# Fitting a nanobody to an acidic, partly greasy face of SecB

How do you bind a surface where oil and charge sit side by side? This site on SecB, a protein-export chaperone from Alphaproteobacteria, mixes isoleucines and prolines with glutamates and aspartates. A binder has to cover the hydrocarbon without leaving carboxylates cut off from water and short of partners.

Target sequence: MSDDPDMQTDNATNISGADTSEDAGPFLIIAQYIKDLSFENPRGMEALSAIQQNPDVSVDVRTNAQPLGEDGLFEVSVFIRAEATLEDVPVFIVELTYSGIVQVSGVQEEEVKPIVLIEGPRHLFPFARAIVSNAVRDGGFPPLMINPIDFSALFIEQHVDSDGSDI

Starting nanobody: QVQLVESGGGLVQAGGSLRLSCAASGSISGIISMGWYRQAPGKQRELVAAIYSYGYILYADSVKGRFTLSRDNAKNTVYLQMNSLKPEDTAVYYCNVLLRGRYWGQGTQVTVSS

Structure prediction before any mutation:
Amino acid sequence: MSDDPDMQTDNATNISGADTSEDAGPFLIIAQYIKDLSFENPRGMEALSAIQQNPDVSVDVRTNAQPLGEDGLFEVSVFIRAEATLEDVPVFIVELTYSGIVQVSGVQEEEVKPIVLIEGPRHLFPFARAIVSNAVRDGGFPPLMINPIDFSALFIEQHVDSDGSDI
Amino acid sequence: QVQLVESGGGLVQAGGSLRLSCAASGSISGIISMGWYRQAPGKQRELVAAIYSYGYILYADSVKGRFTLSRDNAKNTVYLQMNSLKPEDTAVYYCNVLLRGRYWGQGTQVTVSS
């Protein structure tokens, strides 16, 4: 039998040129980059007092994937917003969009979304969290260390409808 | 370089249950997903269930609520519990691992009689 038992749906059943690139693999990150980074310290000189009072820090993480027009190419992004507040007044705000160009190949259509939106962010996030940590430190605050994230839980929350349908 | 050892198929009456297992070994660092596909006579191979990083599981609509995929990470083994089996579940079931490419088991026959 064939050594290439690709069970892809309509568009992948008989891909004649699939192996000319010598097994690039089903998932490859071609490039990574900061798409947007901002840091704000709206209180200025009052920040020294706020640091000593242990402000509350909240972190919101979101993921996105945008098709790039070629089959299997996506821009995957991890968005991080971290906000420190003291009694509901902002102490600092940092926002990062960290992105990568991802090639997905040799997978069925219904598998693309979980691969892109779970594996993509899993590989990008360590860089994103380091960039946020450094931005907070350069802003004059103790570096923020974001805990590991369960990207399958995030995928379900953000990319699967509440009735169980994919979006 | 990748070995997949399947077990658990067979003949069962409608309404019955079977449990499939598949153990992966060899050069298996970096598995993206593990799971099961099936192929009935005259039909194309179709996804049944796959488990991804952090434990997200994708099921085909036709098996949701009846089949349960689980994984033992220490043994790199996935299990497919198939309950409430129907004649239309009759197929060869193939273990599948997505890694550097897509790797297939030899297949195990599941036959559900009326």

Numbering runs sequentially along each chain and follows no antibody scheme. All structures here are computed, so every binding effect is a prediction rather than a measurement. A script picks the replacements, and each mutant is made from and compared with the template, the best design so far.

## 1. Y52F+L98F

Problem: Is Y52F+L98F bad news for predicted binding?

Solution: Yes, it is. Binder Tyr52, in CDR2, hydrogen-bonds to target Glu111 and rests against Ile115. Phenylalanine packs against target Pro114 and Ile115 but lacks the hydroxyl for that bond. In CDR3, Phe98 keeps leucine's contact with target Val107 and trades Pro26 for Ile115. The lost bond is a plausible cost, though either replacement could be responsible.

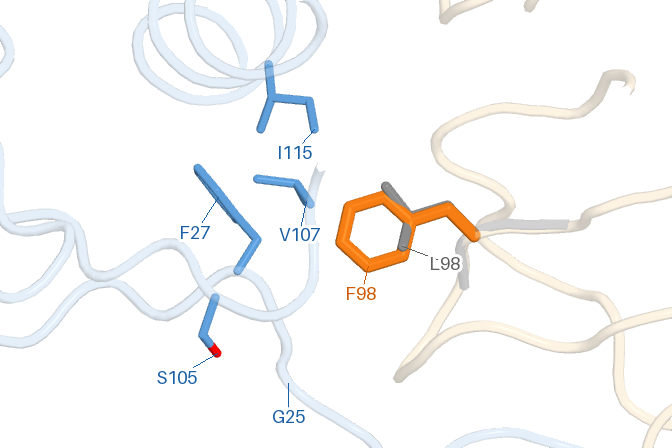
L98F near target Phe27, Val107 and Ile115, with the old binder laid onto the new pose (old side chain gray, new orange, target blue). In every panel, a dashed line is a polar contact in that particular model; a bond that most other predictions lack is treated as absent in the text.

## 2. Y56R

Problem: Does Y56R make the binder less effective in the model?

Solution: Yes, far less. Binder Tyr56, in CDR2, lies on a hydrophobic patch formed by target Pro114, Ile118, Phe155 and Ile156. With arginine, no reliable bound arrangement emerges. A flexible, charged chain is probably a poor substitute for a flat ring here, however acidic the wider site.

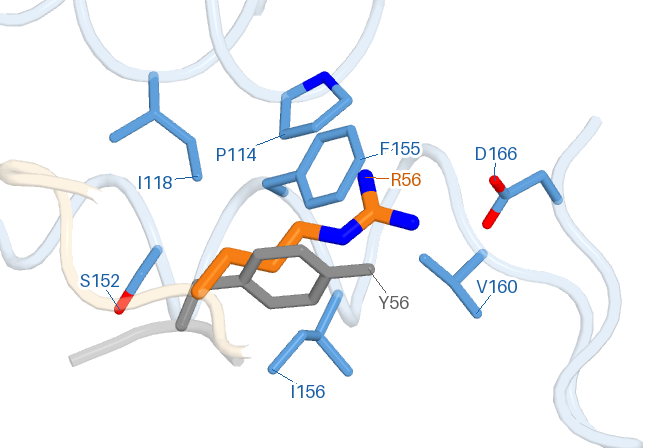
Y56R laid onto the template's pose, near target Pro114, Ile118, Phe155 and Ile156.

## 3. S53K+R100Y

Problem: Is S53K+R100Y predicted to bind more tightly than the template?

Solution: No, much less tightly. Binder Ser53, in CDR2, hydrogen-bonds to target Glu119, while CDR3's Arg100 only grazes target Gly25 and Pro26. Lysine might seem a natural partner for glutamate, yet the mutant cannot be placed with confidence. Position 53 may lack room for it, but Tyr100 could also be at fault.

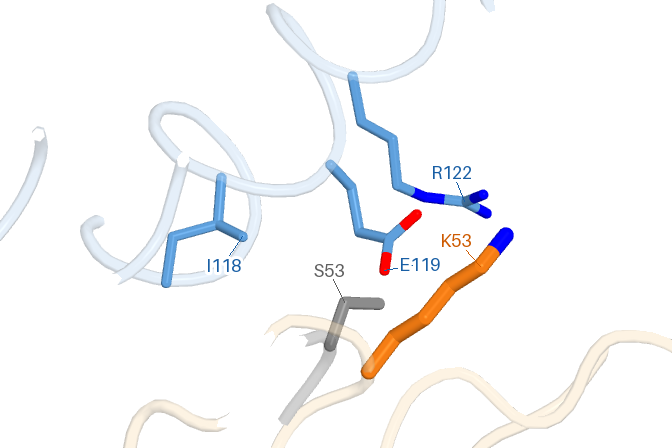
S53K laid onto the template's pose, near target Ile118, Glu119 and Arg122.

## 4. Y56W+L58M

Problem: Can I order Y56W+L58M without worrying about losing binding?

Solution: No, predicted binding drops sharply. Binder Tyr56 covers the hydrophobic patch, and nearby Leu58 leans on target Glu110 and Glu111. Tryptophan is still aromatic and methionine still greasy, but the model finds no convincing complex. Shape may matter at one or both positions.

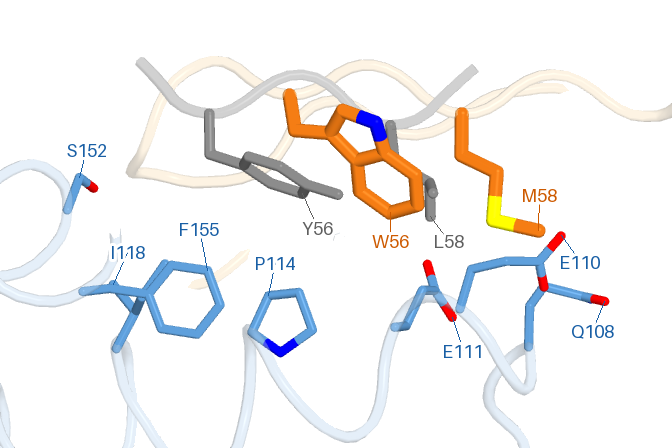
Y56W+L58M with target Glu110, Glu111, Pro114 and Phe155.

## 5. G101A+R102N

Problem: May I ask whether G101A+R102N is bad news for modelled binding?

Solution: No, it's good news. In the binder's CDR3, Ala101 brushes target Pro26 just as glycine does. Arg102 forms a salt bridge with target Glu111, whereas Asn102 hydrogen-bonds to the backbone of target Gly106. The salt bridge appears dispensable, perhaps because binder Tyr37 and Tyr52 already serve Glu111. Alanine may also steady the loop, so the credit belongs to the pair. This mutant becomes the template.

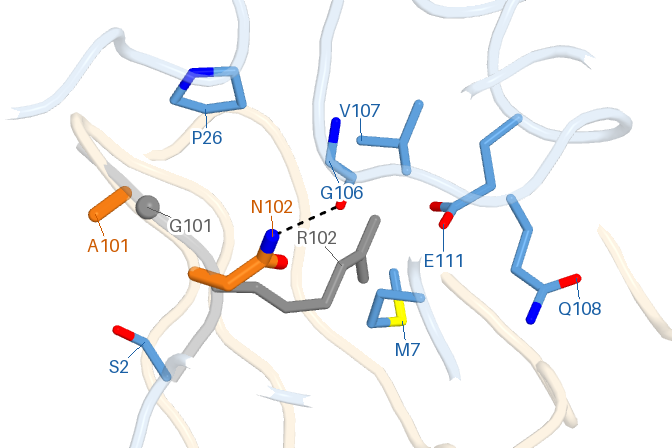
G101A+R102N with target Pro26, Gly106 and Glu111.

## 6. Y54R+L58H

Problem: Is Y54R+L58H expected to make the binder less effective?

Solution: Yes, by a wide margin. Binder Tyr54, in CDR2, packs against target Ile118, Arg122, Asp150, Phe151 and Ser152. Arginine could pair with the aspartate but would also approach the target's own arginine. Histidine, meanwhile, puts a polar ring where binder Leu58 meets the two glutamates. With no trustworthy pose, the cause stays open.

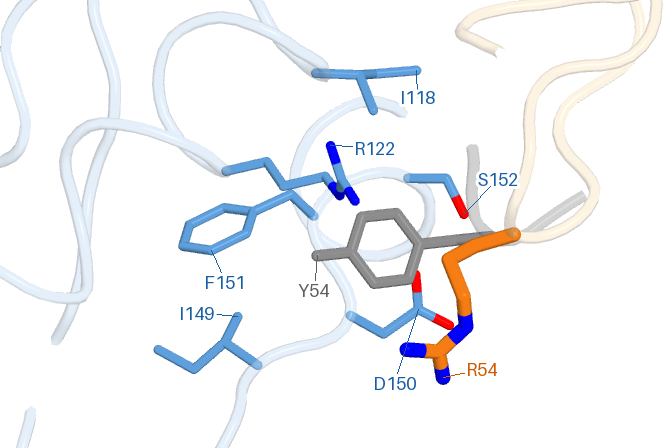
Y54R laid onto the template's pose, near target Ile118, Arg122 and Asp150.

## 7. Y54E+A101P

Problem: Does Y54E+A101P bind more tightly in the model?

Solution: No, less tightly. Binder Glu54 retains contact with target Arg122 and Asp150 and hydrogen-bonds to the Phe151 backbone. However, it leaves Ile118 and brings its negative charge close to Asp150. Binder Pro101 meets target Ala18 instead of skimming Pro26.

The pose shifts: binder Tyr56 gains a backbone hydrogen bond with target Ser152, while binder Leu47 and Asn102 lose target Glu110 and Gly106, respectively. Repulsion and a reshaped CDR3 are both plausible costs.

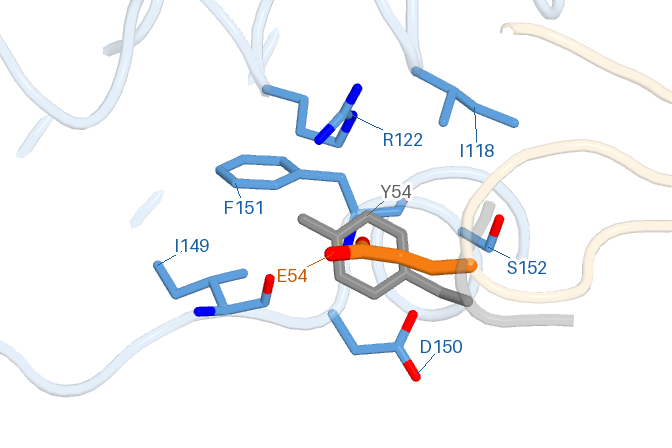
Y54E with target Arg122, Asp150 and Phe151.

## 8. L58I

Problem: Can I order L58I and expect to keep binding?

Solution: No, predicted binding falls steeply. Binder Leu58 packs against target Glu110 and Glu111, presumably along their hydrocarbon stems. Isoleucine merely moves the branch closer to the backbone, yet no dependable pose remains. This single replacement suggests a strict shape requirement, which might also contribute to the L58M and L58H results.

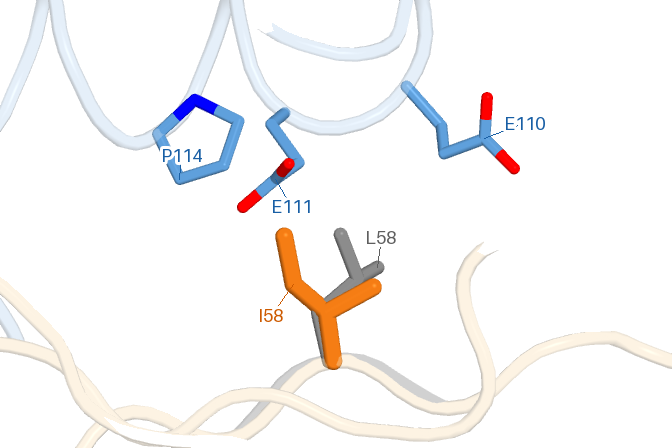
L58I laid onto the template's pose, near target Glu110, Glu111 and Pro114.

## 9. A50Y+Y52H

Problem: Would A50Y+Y52H be bad news for computed binding?

Solution: Yes, very bad news. Binder Ala50, in CDR2, sits at the edge of target Glu111. Binder Tyr52 hydrogen-bonds to that glutamate and packs against it, Pro114 and Ile115. The mutant has no credible placement. A ring at 50 may crowd this spot, and the shorter histidine may not reach the carboxylate.

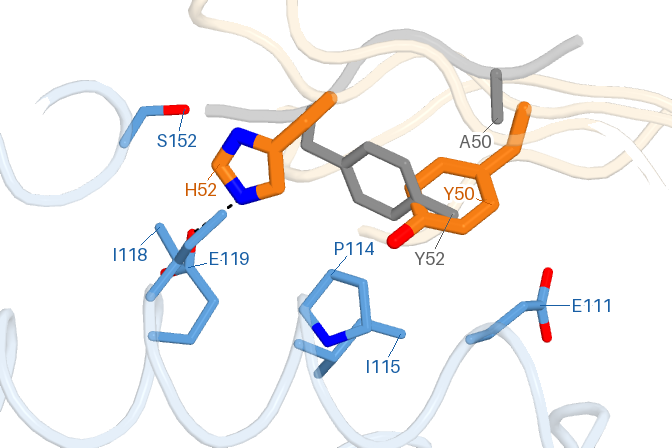
A50Y+Y52H with target Glu111, Pro114 and Ile115.

## 10. Y54F+A101G

Problem: Does Y54F+A101G leave the modelled binder less effective?

Solution: Yes, far less. Binder Phe54 packs against target Ile118 and Glu119, with a backbone hydrogen bond to Ser152, but loses tyrosine's packing on Arg122, Asp150 and Phe151. Binder Gly101 makes no consistent contact.

As the pose moves, binder Ile32 exchanges target Phe27 and Glu119 for Pro26, and binder Tyr52 slips off target Pro114. The missing hydroxyl or a looser CDR3 could contribute, but the contacts don't explain so large a loss.

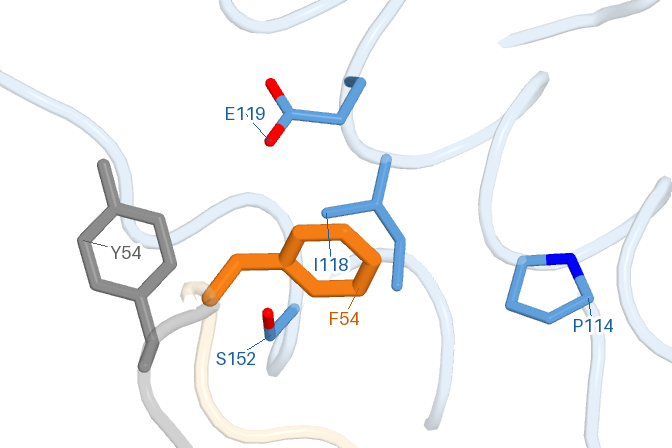
Y54F near target Ile118, Glu119 and Ser152, with the old binder laid onto the new pose.

## 11. I28L+G55S

Problem: Is I28L+G55S predicted to bind more tightly than the template?

Solution: Yes, more tightly. Binder position 28, in CDR1, has no lasting target contact with either side chain. In CDR2, Gly55 hardly reaches target Ser152, whereas Ser55 hydrogen-bonds to it through both backbone and side chain.

The pose shifts, bringing binder Tyr56 against target Val160. Binder Ile32, Ser53 and Tyr54 lose their links to target Phe27, Glu119 and Ile118, respectively. The serine bonds are the likeliest benefit, though Leu28 could act indirectly. This mutant is the new template.

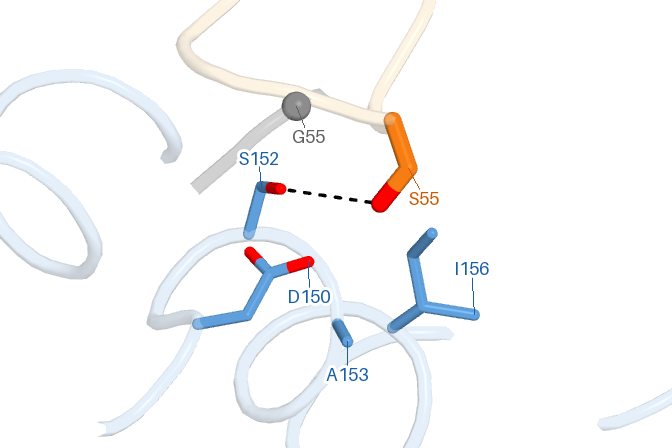
G55S with target Asp150, Ser152 and Ile156.

## 12. S53G

Problem: Can I order S53G without fear of losing binding?

Solution: Yes, binding is predicted to improve. Binder Ser53, no longer bonded to target Glu119, only skims Ile118, Asp150 and Ser152. Glycine stays lightly in touch with Ile118 and Ser152, so new contacts don't explain the gain. It may ease the CDR2 turn or relieve crowding, which would also fit the lysine result. S53G joins the template.

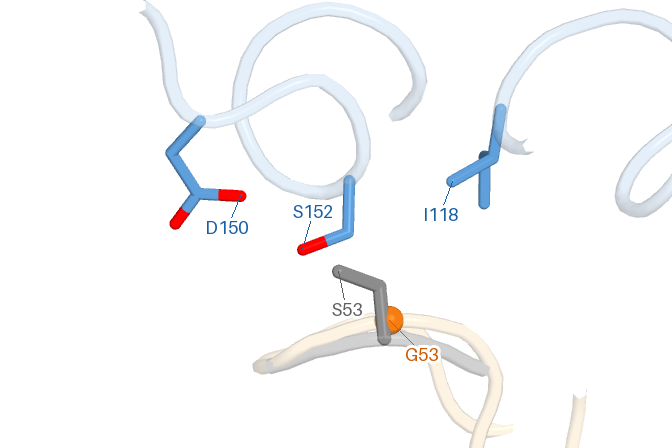
S53G with target Ile118, Asp150 and Ser152.

## 13. Y56L+L98V

Problem: Is Y56L+L98V bad news for predicted binding?

Solution: Yes, seriously so. Binder Tyr56 now covers the hydrophobic patch, including target Val160, and hydrogen-bonds to target Asp166. Leucine offers neither ring nor hydroxyl. Valine shortens binder Leu98, which rests on target Pro26 and Val107. The model settles on no pose, possibly because both side chains fall short.

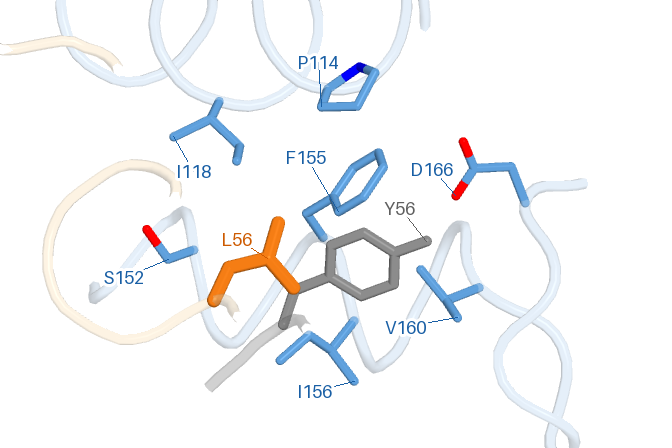
Y56L with target Pro114, Phe155, Val160 and Asp166.

## 14. Y56I+L58G

Problem: Does Y56I+L58G render the binder less effective in the prediction?

Solution: Yes, much less. Isoleucine keeps binder position 56 hydrophobic but cannot reproduce tyrosine's broad face or its bond to target Asp166. Glycine removes the side chain that binder Leu58 lays against target Glu110 and Glu111. Either change could explain why the docking becomes uncertain.

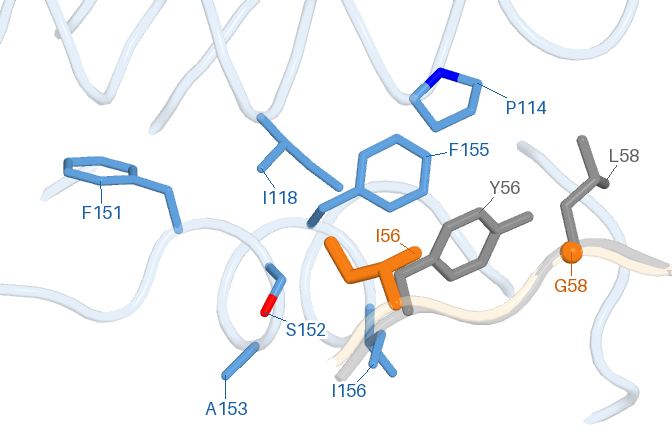
Y56I+L58G laid onto the template's pose, near target Pro114, Ile118, Phe155 and Ile156.

## 15. Y56V+L58S

Problem: Is Y56V+L58S expected to bind more tightly than the template?

Solution: No, far less tightly, and again without a reliable pose. Valine at binder position 56 probably spans too little of the target's hydrophobic patch. Serine at 58 could in principle hydrogen-bond to a target glutamate, but it gives up leucine's packing. The two effects cannot be separated.

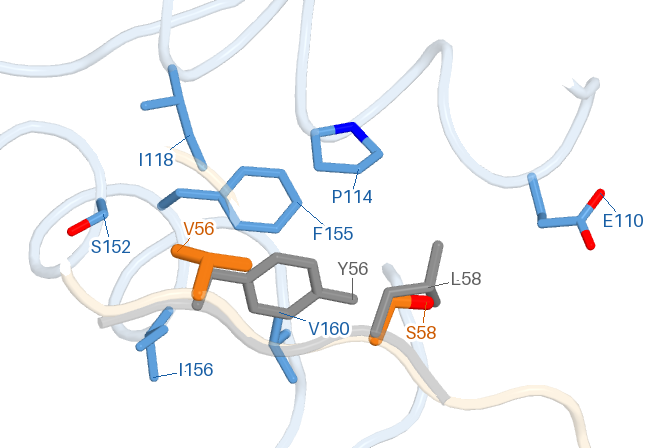
Y56V+L58S laid onto the template's pose, near target Glu110, Pro114 and Phe155.

## What this target wants

The best design is mutant 12, carrying I28L+S53G+G55S+G101A+R102N. It is predicted to bind far better than the start, with a confidently modelled interface.

Final sequence: QVQLVESGGGLVQAGGSLRLSCAASGSLSGIISMGWYRQAPGKQRELVAAIYGYSYILYADSVKGRFTLSRDNAKNTVYLQMNSLKPEDTAVYYCNVLLRANYWGQGTQVTVSS

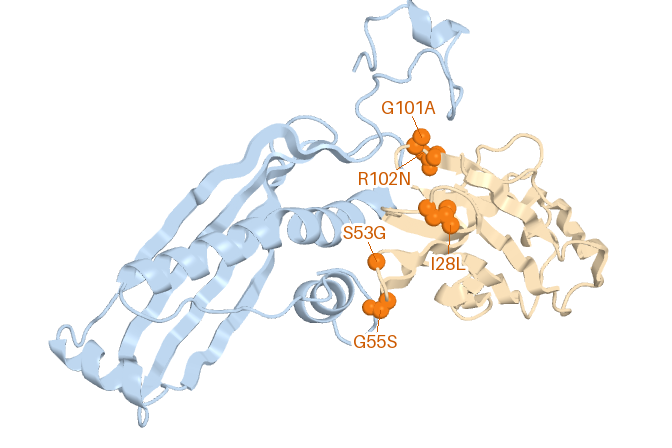
The final complex, with SecB pale blue, the nanobody pale orange and side chains that differ from the start as orange spheres.

The predictions favor an interface built around the binder's CDR2. They call for Tyr56, with its ring on the target's hydrophobic patch and its hydroxyl toward Asp166, and for Leu58 against target Glu110 and Glu111. The evidence is most direct at these positions, where single replacements are very costly. Binder Tyr52, bonded to target Glu111, and Tyr54, beside target Asp150, also look worth keeping, though both are tested only in pairs.

Between the rings, the models prefer small residues: Gly53, and Ser55 bonded to target Ser152. In CDR3 they favor Leu98 against target Pro26 and Val107, and Ala101 together with Asn102, which reaches the target's Gly106 backbone. Binder Ile32 and framework residues Tyr37, Arg45 and Leu47 complete the interface but are untested.

The predictions argue against adding charge to CDR2 just because the target offers an opposite charge, putting bulk at 50 or 53, or assuming that similar hydrophobic side chains are interchangeable. What they favor here is close-fitting shape backed by neutral hydrogen-bond donors.